Researcher: The target is the pilotin OutS from Dickeya dadantii. Its site combines nonpolar helical surfaces with a polar stretch near the N-terminus.

Target: CQTPAPVKNTASRSAASVPANEQISQLASLVAASKYLRVQCERSDLPDDGTILKTAVNVAVQKGWDTGRYQSLPQLSENLYQGLLKDGTPKATQCSSFNRTMTPFLDAMRTVR

Starting 88-residue minibinder: NKKKEKKKRKRALKRLMKKFRRYLKNFRRDIRKELKKGGDGGEKMRKIRRMMRFAMLMIPIFLILIIIMADDDDEEEVEEAYRMARRV

The predicted pose of the binder on its target:
């Protein structure tokens, strides 16, 4: 199958084929971790919750995801954040993990307002 | 110019993939260690539950970061990341 094989190549190799529930879960986790860095890890250089959420939605738009289905995203993000606060894992461990991994998204937030 | 920036992004994506693979390896190792500890099943299960809860947050974070850094010709890397996540 030649160029029209978007049926196969799109289905097997495209980020756009990620199911909506996974899209929301991934974005909510990203938002929750960013908020944790700002509030609990005292990263005062990070923007407010509204900007964090907007940046995550902008990422989804850039990947061609249907953001009209994201009504649960803010609440899920808050639920995940509250779960982190109740988690018994030491704060230093959680902060270290997020600081090590989150840089690409944190950089994206600085360019968006 | 654009070739140079694309090359840098592909390197950064490969490093992120290595970090994700290492994270999953360490997570599996840590779970196995906790399961092998003898004694109190209630405390052991609380620790394992906590570790699983954190991984359920970190795995999606790695996946979306990989997607952020990927462009149209990095589809194999995205597929590999999802394959690795499914094995956990």
């Amino acid at each position: 199958c030649q160029t029209p094989a978007p049926v196969k190549n799109t289905a097997s190799r495209s980020a756009a084929s990620v199911p909506a529930n996974e899209q929301i879960s991934q974005l909510a986790s990203l938002v929750a971790a960013s908020k944790y860095l700002r509030v609990q890890c005292e990263r005062s250089d990070l923007p407010d919750d509204g900007t964090i959420l907007k940046t995550a939605v902008n990422v989804a738009v850039q990947k061609g995801w249907d953001t009209g289905r994201y009504q649960s995203l803010p609440q899920l993000s808050e639920n995940l954040y509250q779960g982190l606060l109740k988690d018994g894992t030491p704060k230093a461990t959680q902060c270290s993990s997020f600081n090590r991994t989150m840089t690409p998204f944190l950089d994206a937030m600085r360019t968006v307002r | 110019n654009k070739k140079k920036e694309k090359k840098k992004r592909k390197r950064a994506l490969k490093r992120l993939m290595k970090k994700f693979r290492r994270y999953l390896k360490n997570f599996r190792r840590d779970i196995r260690k906790e399961l092998k500890k003898g004694g109190d099943g209630g405390e052991k299960m609380r620790k394992i539950r906590r570790m699983m809860r954190f991984a359920m947050l970190m795995i999606p974070i790695f996946l979306i970061l990989i997607i952020i850094m990927a462009d149209d010709d990095d589809e194999e890397e995205v597929e590999e990341a999802y394959r690795m996540a499914r094995r956990v």

Modeller: Every structure and outcome here reflects a computed view of the interface, not a laboratory measurement.

Researcher: Does Y82→R, in binder helix 3, give better affinity?

Modeller: Yes, better predicted affinity. Tyrosine hydrogen-bonds to target Q26; arginine instead bonds to target S14 and S17, still touching V18. Its several donors plausibly suit these serines. The swap carries forward.

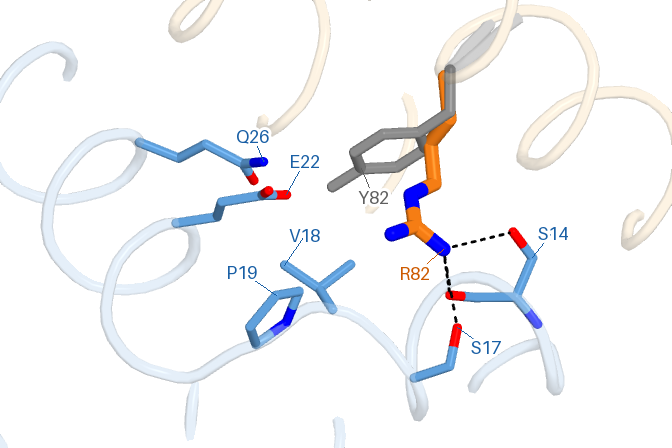
Y82→R near target S14, S17, V18 and Q26, with the old side chain gray, the new orange and target residues blue. Only one of the repeated predictions is pictured each time, with dashes for its possible hydrogen bonds; the text goes by what most predictions agree on, which may be fewer bonds.

Researcher: How would you classify R50→N + E75→N, in helices 2 and 3?

Modeller: Detrimental to predicted affinity. Binder N75 adds hydrogen bonds along target S12 to S14, but the shorter N50 only grazes target G88, where arginine rests. Neither swap can be blamed separately.

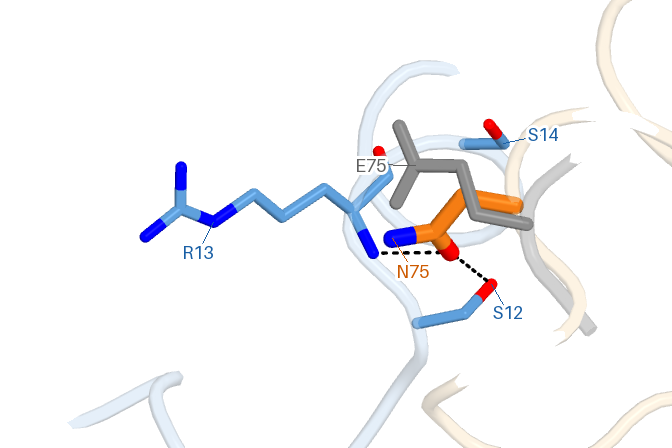
E75→N near target S12, R13 and S14.

Researcher: What does F54→H, in helix 2, do to binding?

Modeller: Predicted binding is unchanged. Histidine trades packing against target Q94, S97 and F98 for a hydrogen bond to Q94, perhaps an even exchange. Phenylalanine stays.

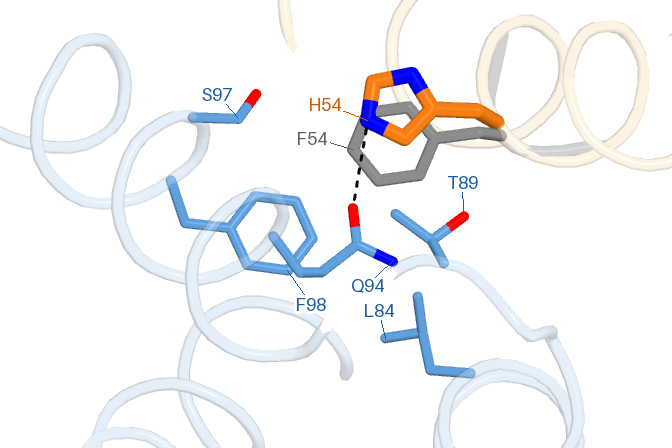
F54→H near target Q94, S97 and F98.

Researcher: Would E75→A + R82→Y improve, impair or maintain binding?

Modeller: It is predicted to impair binding. Alanine touches target A11 and S12 instead of R13, while tyrosine abandons the target serines for Q26. Losing those serine bonds may matter, though this mutant also removes a negative charge near target R13.

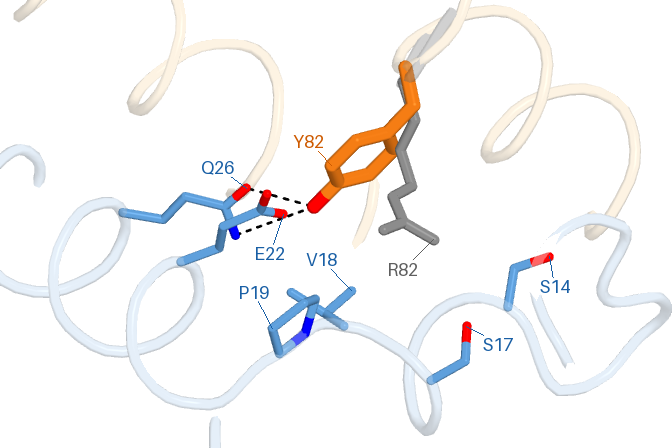
R82→Y near target S14, S17 and Q26.

Researcher: Is binding enhanced by I64→L + D72→N, in helix 2 and the following loop?

Modeller: No, predicted binding is greatly diminished. Leucine meets the same target residues as isoleucine, Q26, L27, L30 and W65, but neighbouring binder F62 and L65 lose contacts. Asparagine replaces a backbone-to-backbone bond to target T10 with side-chain bonds to the T10 and S12 backbone. Either swap might shift how the helix sits.

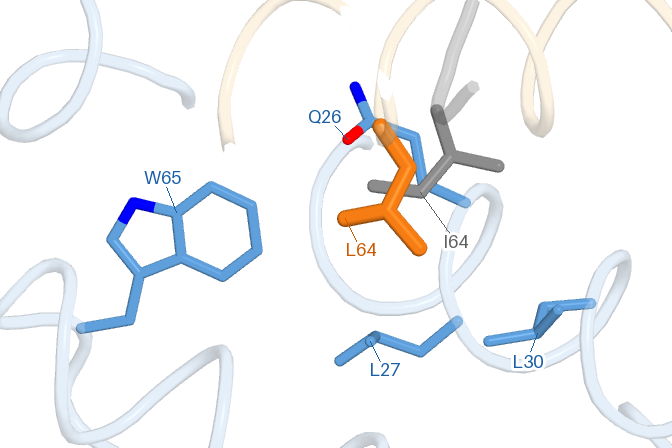
I64→L near target Q26, L27, L30 and W65.

Researcher: Does I61→Q + L65→R, in helix 2, beat the best design so far?

Modeller: No, predicted affinity is far poorer. The original pair covers target S29, L30, T101 and P104, whereas the mutant cannot be placed reliably. Burying polar and charged groups on this largely nonpolar surface is probably costly.

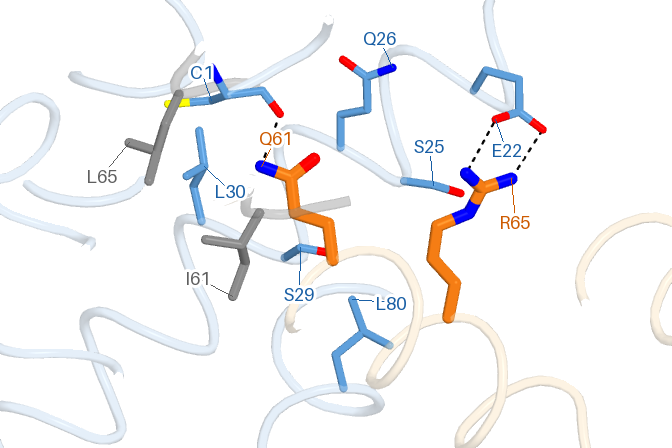
I61→Q + L65→R with target Q26, S29 and L30.

Researcher: Is A12→E + P60→R enhancing, neutral or detrimental?

Modeller: Enhancing, by prediction. Binder position 12, in helix 1, has no stable target contact either way. In helix 2, arginine retains proline's contact with target Q26, adds S25 and hydrogen-bonds to S29. Removing proline may also steady the helix, but the swaps share the credit, and both carry forward.

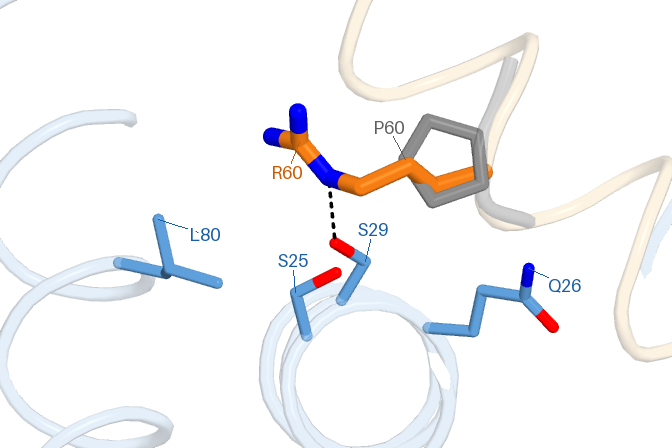
P60→R near target S25, Q26 and S29.

Researcher: What follows from I61→L?

Modeller: Predicted binding weakens. Leucine keeps target L30 and F98 and reaches A33 and M102, but leaves S29. Binder L57 also loses its packing there, and R60 its hydrogen bond. Isoleucine's branching near the backbone may fit better.

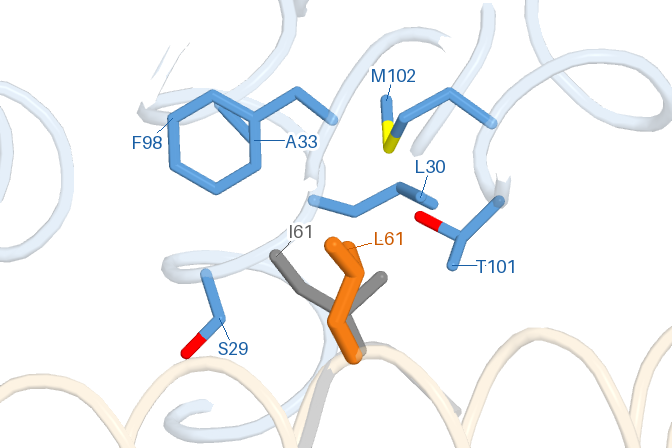
I61→L near target S29, L30, A33 and M102.

Researcher: What is your estimate for L57→F + R82→Y?

Modeller: Binding is expected to hold. The larger ring in helix 2 adds target A33 and L80, while tyrosine exchanges bonds to target S14 and S17 for E22 and Q26. Gains and losses may cancel; neither swap is kept.

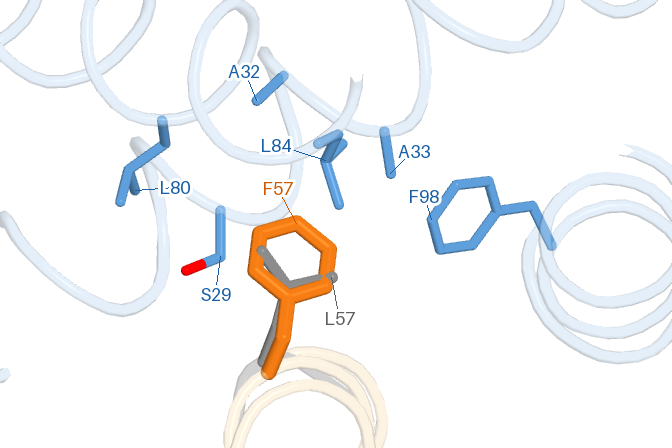
L57→F near target A33, L80, L84 and F98.

Researcher: Does the loop swap D71→T enhance binding?

Modeller: No, predicted binding is essentially unaltered. Both side chains merely brush target S12, so little seems at stake. Aspartate remains.

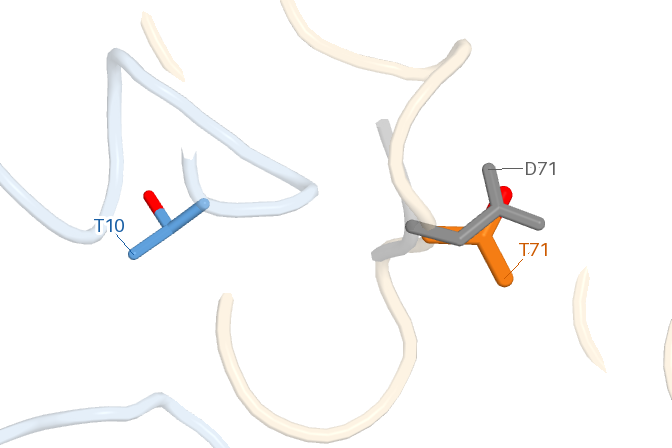
D71→T near target T10.

Researcher: Does R9→E + L63→Q give better affinity?

Modeller: No, about equal predicted affinity. Glutamate removes a helix 1 positive charge near target K63, while glutamine in helix 2 loses most of leucine's contact with target Q26. Reduced repulsion could offset lost packing. Neither is retained.

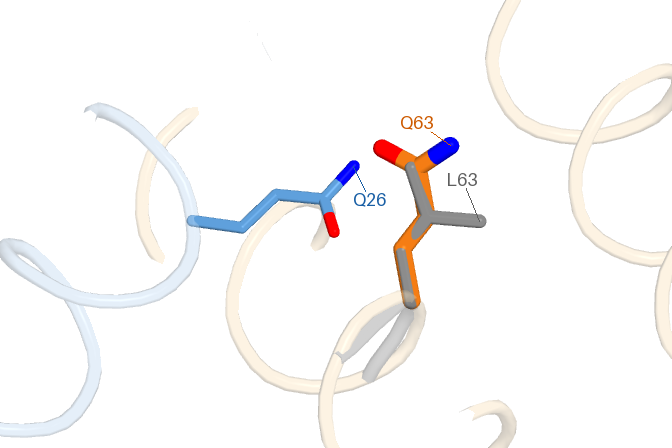
L63→Q near target Q26.

Researcher: How do you classify E79→H, in helix 3?

Modeller: Neutral for predicted affinity. Histidine hydrogen-bonds to target S14 as glutamate does, suggesting that either polar group serves. Glutamate stays.

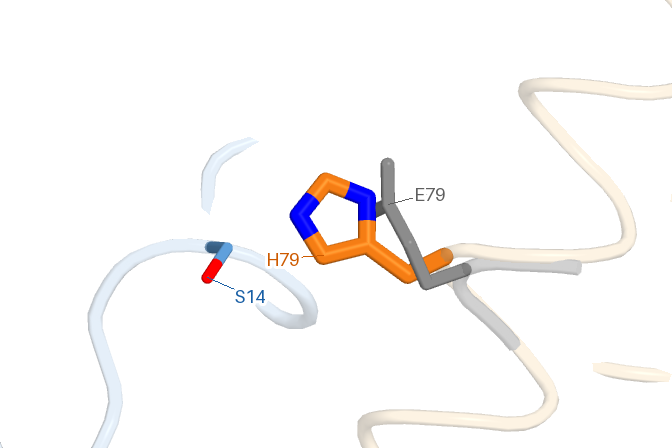
E79→H near target S14.

Researcher: What consequence does F54→W + R82→Y have?

Modeller: Essentially none for predicted binding. Tryptophan keeps phenylalanine's contacts and adds target T89; tyrosine leaves the target serines for R13 and Q26. Opposing effects could be hidden here, and the mutant is set aside.

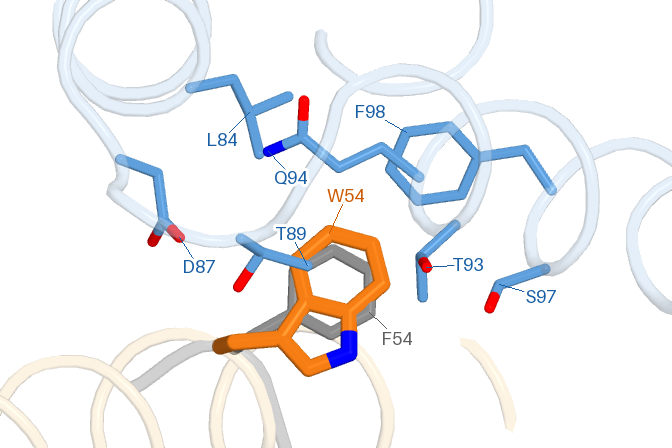
F54→W near target L84, T89, Q94 and F98.

Researcher: Would K19→L + F54→W improve, impair or maintain binding?

Modeller: It is predicted to improve binding slightly. In helix 1, leucine lies against target R100, replacing lysine's hydrogen bond to that backbone, and binder R15 gains such a bond. The broad tryptophan ring again reaches target T89. Either swap could contribute, and both carry forward.

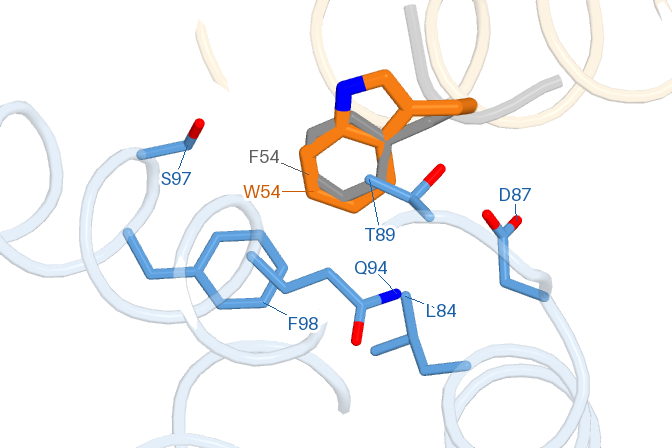
F54→W near target L84, T89, S97 and F98.

Researcher: Is binding enhanced by L57→F + R60→N?

Modeller: No, it is essentially unaltered in the prediction. Phenylalanine adds target A32, A33 and L80, and asparagine hydrogen-bonds to S25 and S29. Binder I61 and L65 lose some packing, perhaps offsetting that. Neither swap is kept.

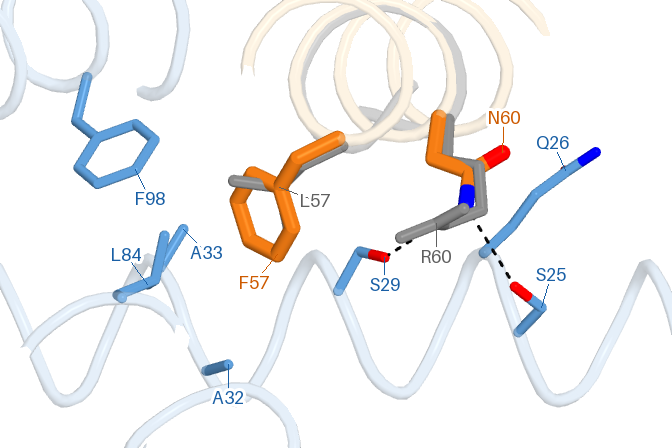
L57→F + R60→N near target S25, S29, A32 and A33.

Researcher: Does I64→V + R82→Y give better affinity than the best design so far?

Modeller: No, about equal predicted affinity. The smaller valine loses target L27 and W65. Tyrosine gives up the serine bonds and a salt bridge to target E22, hydrogen-bonding to E22 and Q26 instead. The contacts do not explain why these losses are tolerated. The mutant is dropped.

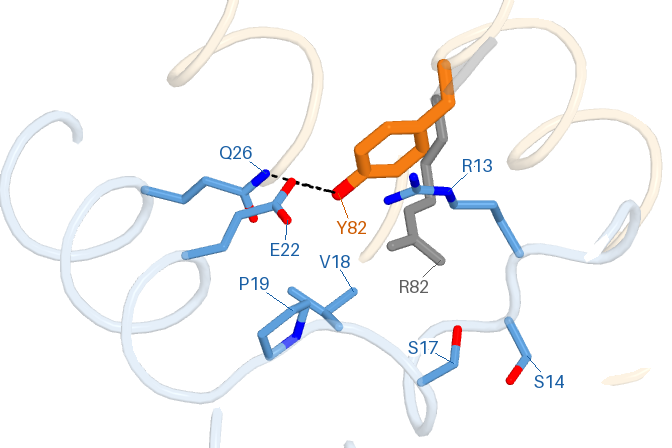
R82→Y near target S14, S17, E22 and Q26.

Researcher: How would you classify K4→E, in helix 1?

Modeller: Neutral for predicted affinity. Neither residue makes lasting contact with the target, which probably makes the charge reversal harmless. Lysine remains.

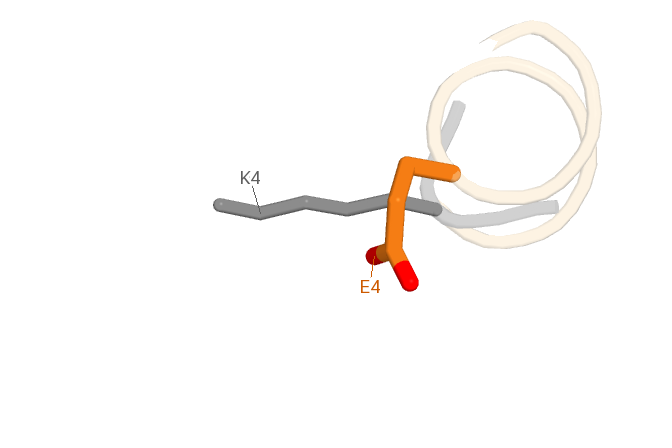
K4→E, with no target residue close enough to draw.

Researcher: What does R60→N alone do to binding?

Modeller: Predicted binding is unchanged. Asparagine loses packing against target S25 but preserves the Q26 contact and S29 hydrogen bond, so arginine's length and charge appear unnecessary. The swap is not adopted.

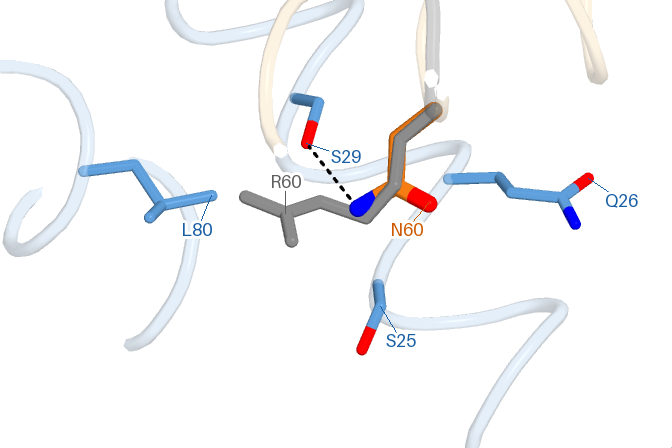
R60→N near target S25, Q26 and S29.

Researcher: Which design is best overall?

Modeller: The one carrying A12→E + K19→L + F54→W + P60→R + Y82→R. It is predicted to bind far better than the start, with a confidently modelled interface.

Final sequence: NKKKEKKKRKRELKRLMKLFRRYLKNFRRDIRKELKKGGDGGEKMRKIRRMMRWAMLMIRIFLILIIIMADDDDEEEVEEARRMARRV

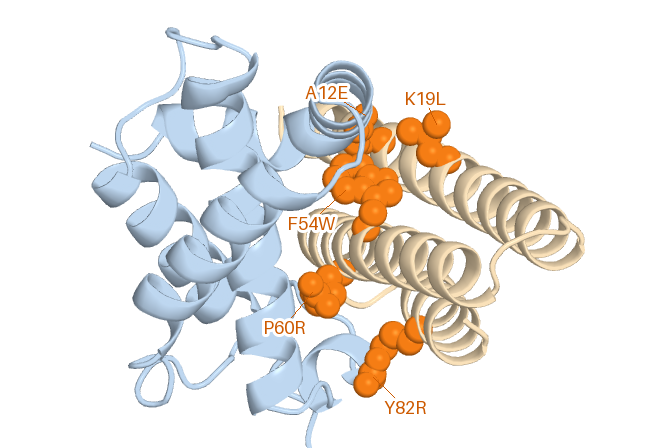
The final complex, with the target pale blue, the binder pale orange and side chains that differ from the start as orange spheres.

Researcher: What does this target want from a binder?

Modeller: The predictions favor a nonpolar face on helix 2: binder W54, L57 and M58 around target F98, and I61, I64 and L65 across target S29, L30, W65 and T101. Shape seems to count as well as hydrophobicity. Isoleucine is favored over leucine at 61, and possibly at 64, where leucine and valine appear only alongside other swaps. Binder positions 54 and 57 are more forgiving of size.

Around that face, they favor hydrogen-bonding side chains: arginine or asparagine at binder 60 for target S29, and glutamate or histidine at binder 79 for target S14. Arginine at binder 82 reaches target S14, S17 and E22 and beats tyrosine as a single swap, although several paired mutants tolerate tyrosine.

They disfavor making binder 61 and 65 polar together, and the pairs I64→L + D72→N, R50→N + E75→N and E75→A + R82→Y. Extra contacts alone do not ensure better predicted binding.